Editing an antibody against a DUF424 family protein

The target is a DUF424 family protein from the archaeal class Thermoprotei, possibly a single domain of it. The binder is an antibody Fv, made of heavy and light variable domains.

Target sequence: MTNPLRCYYYPNIALSSTCIVVEERWCYVKVHRKGRDVLVAVCDEALLGREIQAGDLRLRVKEEFYGGVRVRVSEIASYLEEATIVNALGNDVVSELAKLIEVVMDAAVDIGGVLHVQLLLR

Starting design: VH: QVQLRESGPGLVKPSQTLSLTCTVSGDPRSLFKHYLNWIRQRPGRGLEWIGYIFFDGFTAYNPSLRSRIAISLETAKNQLSLRLSSVSAADTAIYYCAREPMPYRRRKGKKGFDFWGQGTLVTVSS VL: DIQMTQSPSSLSASVGDRVTITCRASHNNSNLLNWYQQKPGKAPKLLIYATSNLQSGVPSRFSGSGSRTDFTLTISSLQPEDFAAYYCQQSFGGLYTFGQGTRLEIK

The site centers on strands bearing target L39, I85 and H116 through L120. Around them lie the stretch from G55 to R60, a loop holding D37, and helical patches at F65 and V103 through A107. Binder residues are marked heavy or light and numbered sequentially along each chain, without an antibody numbering scheme.

All structures and outcomes here are computed, with each effect coming from a comparison of modelled interfaces rather than a measurement.

1. Q: Should heavy R107Y + light L95V be considered a downgrade from the starting design? A: Yes, a predicted downgrade. Light L95 rests against target D56 and L57, which the shorter valine only grazes. Heavy 107 just brushes target V103 as either arginine or tyrosine. The lost reach of the leucine is the likelier cause, though the edits are not tested apart.

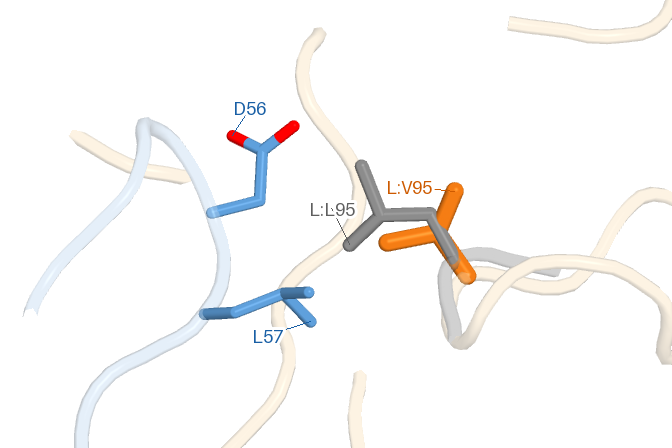
Light L95V beside target D56 and L57, with the old side chain gray, the new one orange and the target's residues blue. Each close-up shows one of several predicted models, with close polar atoms joined by dashes; the text goes by what most predictions agree on, which may be fewer bonds.

2. Q: Heavy F32S + heavy R105Y: good idea or bad idea for binding? A: Neither, really. Predicted binding holds steady. Serine gives up the ring's packing against target K34, D37, L39 and I85. Tyrosine at heavy 105 keeps the backbone hydrogen bond to target L120, lies against L119 and L121, and removes a positive charge near target R122. A loss and a gain may be cancelling.

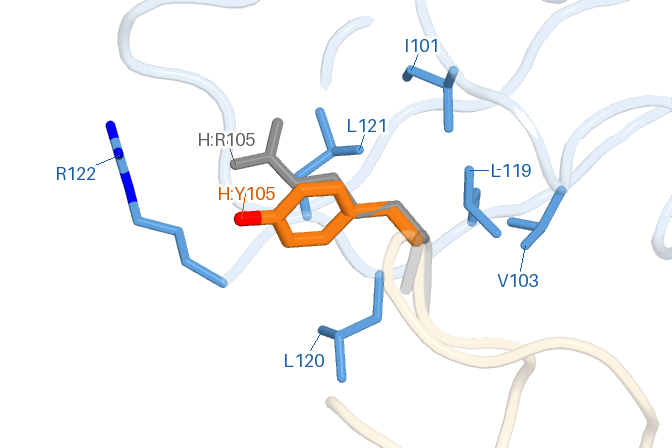
Heavy R105Y with target I101, V103 and L119 through R122.

3. Q: Would heavy Y104T + heavy G109F + light L32R bind more weakly than the best design so far, or more strongly? A: Far more strongly, by prediction, and all three edits carry forward. Light R32 hydrogen-bonds to the backbone of target D106, where leucine had no lasting contact. Heavy T104 touches target L120 as tyrosine did, and heavy P103 gains contact with target A107. Heavy F109 stays off the target, but replacing a flexible glycine might steady CDR-H3. No edit can take the credit alone.

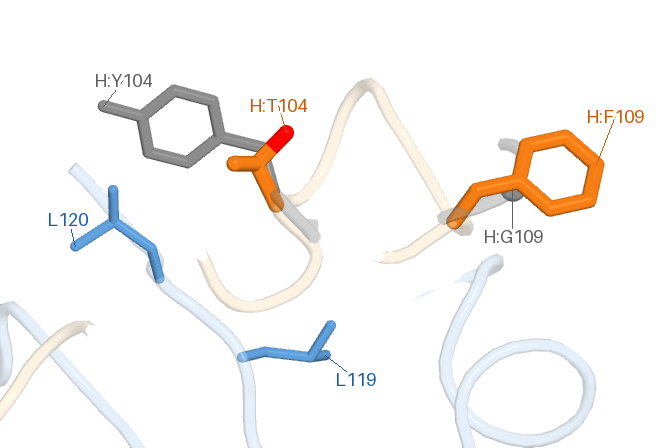
Heavy Y104T and G109F with target L119 and L120.

4. Q: True or false: heavy K33E + heavy A60H would cost the binder some of its hold on the target. A: True, predicted binding is lost. Glutamate keeps the lysine's contact with target L120 but puts a negative charge beside target D37, a plausible source of repulsion. Heavy 60 is marginal to the interface before and after. Nearby, heavy F58 loses contact with target L57 and R58.

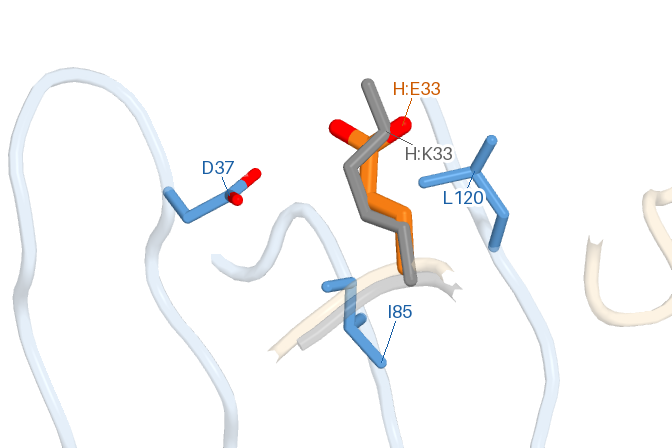
Heavy K33E with target D37, I85 and L120.

5. Q: Is heavy Y35T + heavy D56W + light G93Y a step down from the best design so far? A: Yes, a step down in the model. Heavy D56 hydrogen-bonds to target Y66, N87 and H116. Tryptophan loses those bonds and lies against target H32, R33, K34, L39 and F65 as the binder repositions. Heavy T35 drops the hydrogen bond to target Q118, while light Y93 reaches target D110. The added packing apparently cannot replace the polar network.

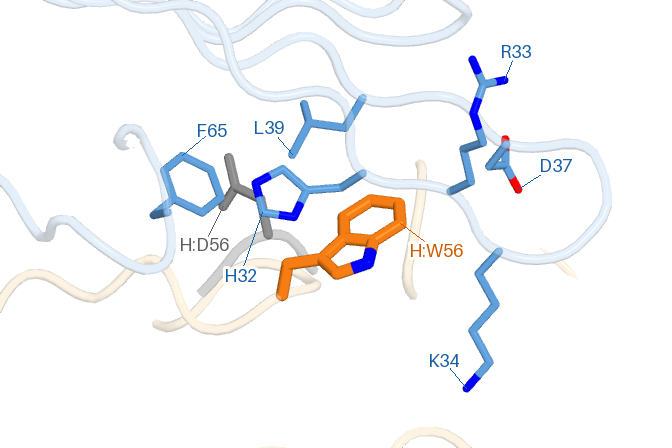
Heavy D56W near target H32, R33, K34, D37, L39 and F65, with the old binder laid onto the new pose.

6. Q: Is heavy G57K + heavy Y61F a good idea or a bad one? A: A bad one; predicted binding drops. Heavy G57 sits lightly by target R58 and L59, whereas lysine meets target H32 and F65, and the binder docks differently. Heavy 61 loses its backbone hydrogen bond to target D56. Phenylalanine has the same backbone as tyrosine, so that loss may reflect the movement, perhaps driven by a long side chain replacing glycine.

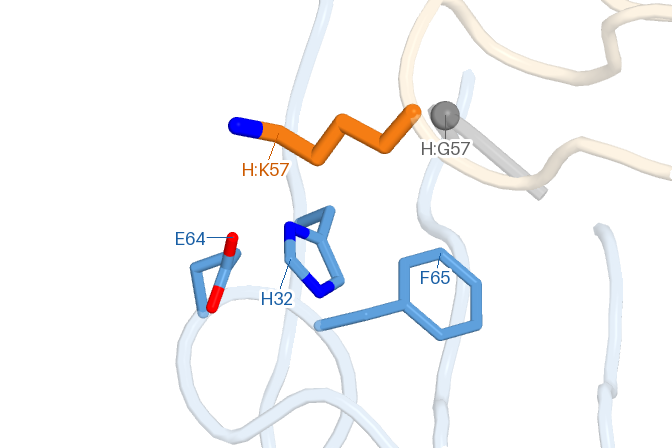
Heavy G57K near target H32, E64 and F65, with the old binder laid onto the new pose.

7. Q: Would heavy K33R + heavy F58L bind more weakly or more strongly? A: More strongly, the model predicts, and both edits are kept. Heavy R33 forms a salt bridge with target D37, which lysine makes in the starting design but not after trial 3. That fits the poorer result with glutamate here. Heavy L58 retains target L59 but gives up the ring's contacts with L57, R58, I111 and H116, so its contacts offer no explanation for the gain.

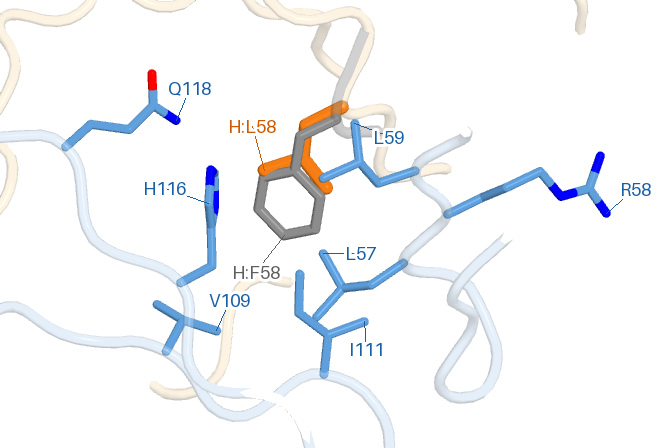
Heavy F58L with target L57, R58, L59, V109, I111, H116 and Q118.

8. Q: True or false: heavy R105G + light G93E would cost some binding. A: True, in the prediction. Glycine removes the like-charge pairing with target R122, but also the packing against target L121, and only skims the nearby surface. Light E93 finds no partner, where glycine brushed target L57. Since tyrosine is tolerated at heavy 105, a substantial side chain may matter there, though the glutamate could also be responsible.

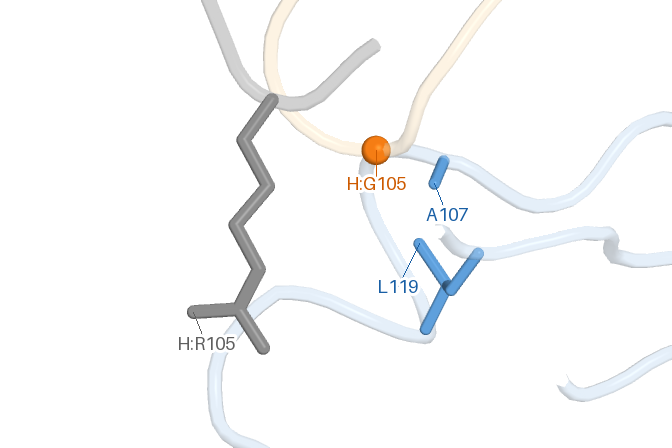
Heavy R105G near target A107 and L119, with the old binder laid onto the new pose.

9. Q: Should heavy F32L + heavy L58N count as a downgrade? A: Yes, a computed downgrade. Heavy L32 keeps target K34 and L39 but loses H32, D37 and I85. Heavy N58 still touches target L59, now setting a polar amide against a hydrocarbon side chain. Heavy D56 also loses its hydrogen bonds to target Y66 and H116. Serine at heavy 32 is tolerated in trial 2, albeit in different company, so the missing ring may not be the whole story.

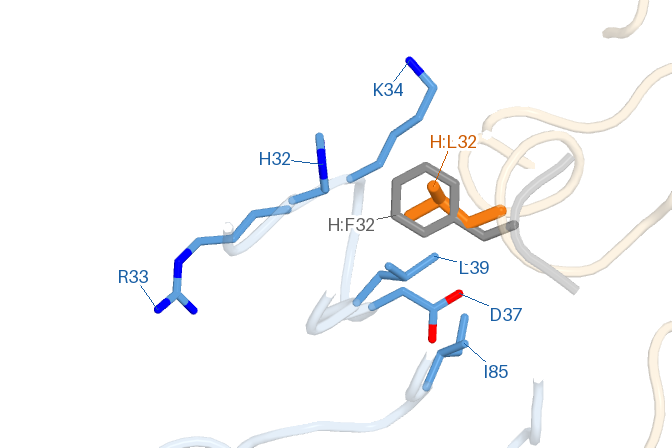
Heavy F32L with target H32, R33, K34, D37, L39 and I85.

10. Q: Heavy F54Y + heavy K108P: good idea or bad? A: Good idea. Predicted affinity rises, and this becomes the best design so far. Proline gives up the salt bridge to target D106 but keeps contact with V103 and D106 and adds A107. Heavy Y54 lies against target Q118 as phenylalanine did. Around it, heavy Y35 regains packing with that glutamine, and heavy D56 bonds to it in place of target Y66. A closer fit at either patch could explain the gain.

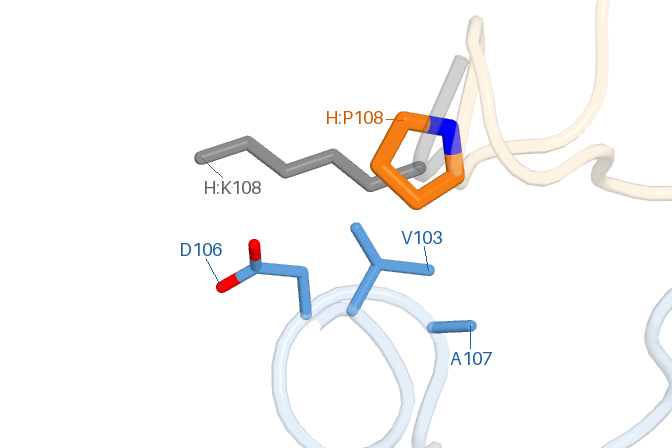
Heavy K108P with target V103, D106 and A107.

11. Q: Would heavy R105Y + heavy P108R bind more weakly than the best design so far, or more strongly? A: Probably neither; the predictions are roughly equal. Heavy Y105 removes the charge near target R122, meets I101 and V103, and makes a backbone hydrogen bond to L120. Heavy R108 keeps proline's contacts and restores the salt bridge to target D106. These attractive changes bring no net gain, and the contacts do not say why.

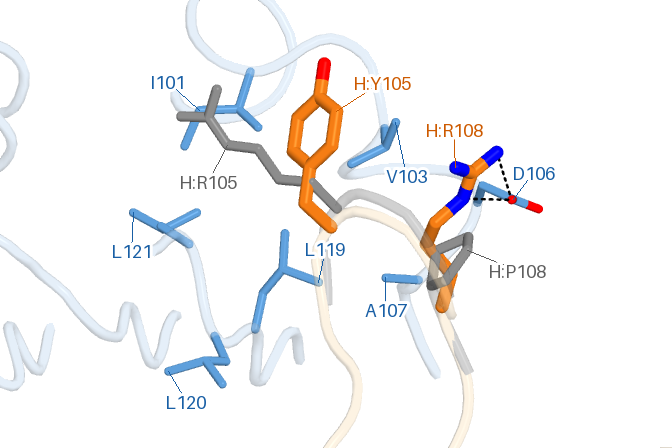
Heavy R105Y and P108R with target I101, V103, D106, A107, L119, L120 and L121.

12. Q: True or false: heavy T59F + heavy P108F would cost some binding. A: False; predicted binding is retained. Heavy F59 keeps the backbone hydrogen bond to target R58 and adds packing against R58 and R60, while heavy Y61 loses its backbone bond to target D56. Heavy F108 holds target D106 and A107 but lets go of V103. Both positions seem to have room for a ring without needing one.

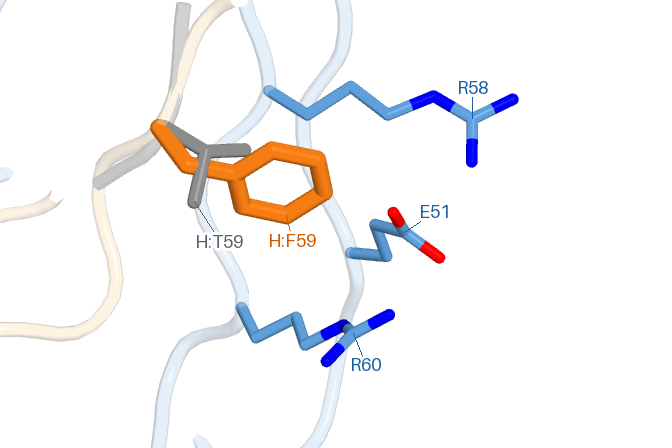
Heavy T59F with target E51, R58 and R60.

13. Q: Is heavy Y35S + heavy T59N + heavy P108S a downgrade? A: No, essentially a lateral move in the model. Heavy S35 loses the hydrogen bond and packing with target Q118. Heavy N59 keeps the backbone bond to target R58 and adds further hydrogen bonding and packing there, perhaps compensating. Heavy S108 touches the same helical patch as proline, suggesting that proline's rigidity is not essential.

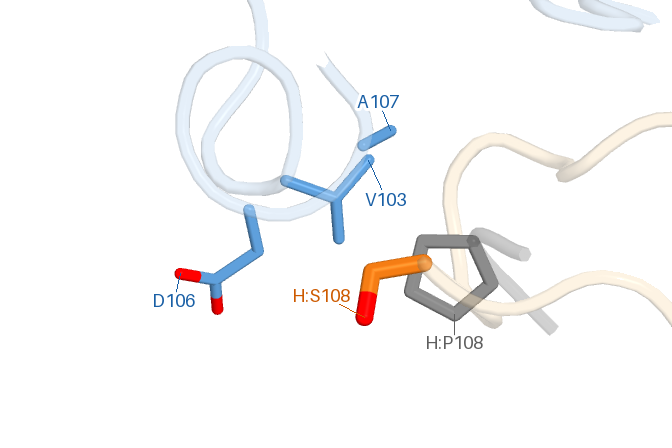
Heavy P108S with target V103, D106 and A107.

14. Q: Heavy F55L + heavy T59G: good or bad for binding? A: Neither; modelled binding stays level. Leucine takes over the contact with target F65, so a nonaromatic hydrophobe appears sufficient. Heavy G59 loses the backbone bond to target R58 and only grazes L59, and heavy Y61 loses its bond to target D56. Heavy L58 gains target L89, but the contacts do not fully explain why the losses cost so little.

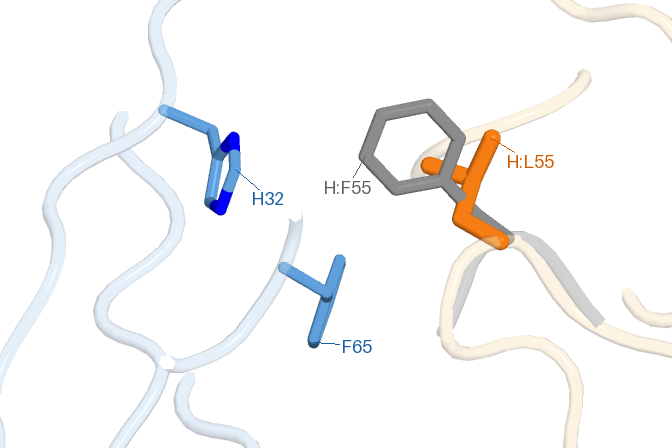
Heavy F55L with target H32 and F65.

15. Q: Would heavy T104R + heavy P108K bind more weakly or more strongly? A: More weakly, the model predicts. Heavy R104 touches target L120 just as threonine does. Heavy K108 recovers the salt bridge to target D106 but loses V103 and A107, and heavy M102 loses target I85. Every tolerated replacement for proline keeps A107, so that loss may matter. So might bulk or charge at heavy 104, and the pair cannot be separated.

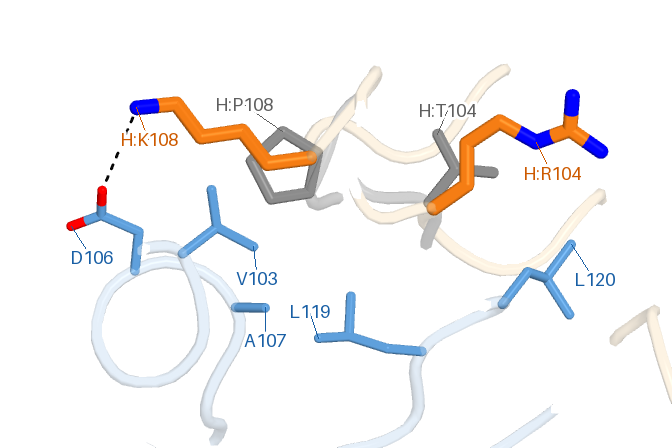
Heavy P108K and T104R with target V103, D106, A107, L119 and L120.

The best design overall comes from trial 10. It carries heavy K33R + F54Y + F58L + Y104T + K108P + G109F and light L32R. It is predicted to bind far better than the starting design, with a confidently modelled interface.

Final design: VH: QVQLRESGPGLVKPSQTLSLTCTVSGDPRSLFRHYLNWIRQRPGRGLEWIGYIYFDGLTAYNPSLRSRIAISLETAKNQLSLRLSSVSAADTAIYYCAREPMPTRRRPFKKGFDFWGQGTLVTVSS VL: DIQMTQSPSSLSASVGDRVTITCRASHNNSNRLNWYQQKPGKAPKLLIYATSNLQSGVPSRFSGSGSRTDFTLTISSLQPEDFAAYYCQQSFGGLYTFGQGTRLEIK

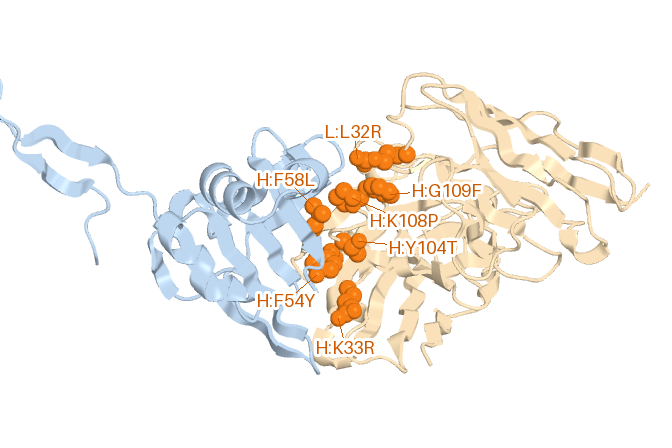
The whole final complex, with the target pale blue, the binder pale orange and side chains that differ from the start as orange spheres.

So what does this target want? Edits always come in groups here, so each preference is an inference. The predictions favor a polar center: heavy D56 bonding to target N87, H116 and Q118, with aromatic heavy Y35 and Y54 against Q118, although Y35 can be traded away. They favor arginine at heavy 33, opposite target D37.

Around that center, they favor hydrophobic contact: heavy F32 over target L39 and I85, phenylalanine or leucine at heavy 55 against target F65, leucine at heavy 58 against target L59, and light L95 reaching target D56. Heavy M102 and P103 hold the target strand around L120 through packing and a backbone bond.

The largest predicted gain comes with threonine at heavy 104, phenylalanine at heavy 109 and arginine at light 32 together. Heavy 108 accepts varied side chains that reach target A107, with no need for a salt bridge, and heavy 59 is similarly permissive.

The predictions argue against an acid at heavy 33 and against bulk at heavy 56 or 57, which accompanies a displaced binder. More tentatively, they disfavor asparagine at heavy 58, glycine at heavy 105, valine at light 95, and heavy R104 paired with K108.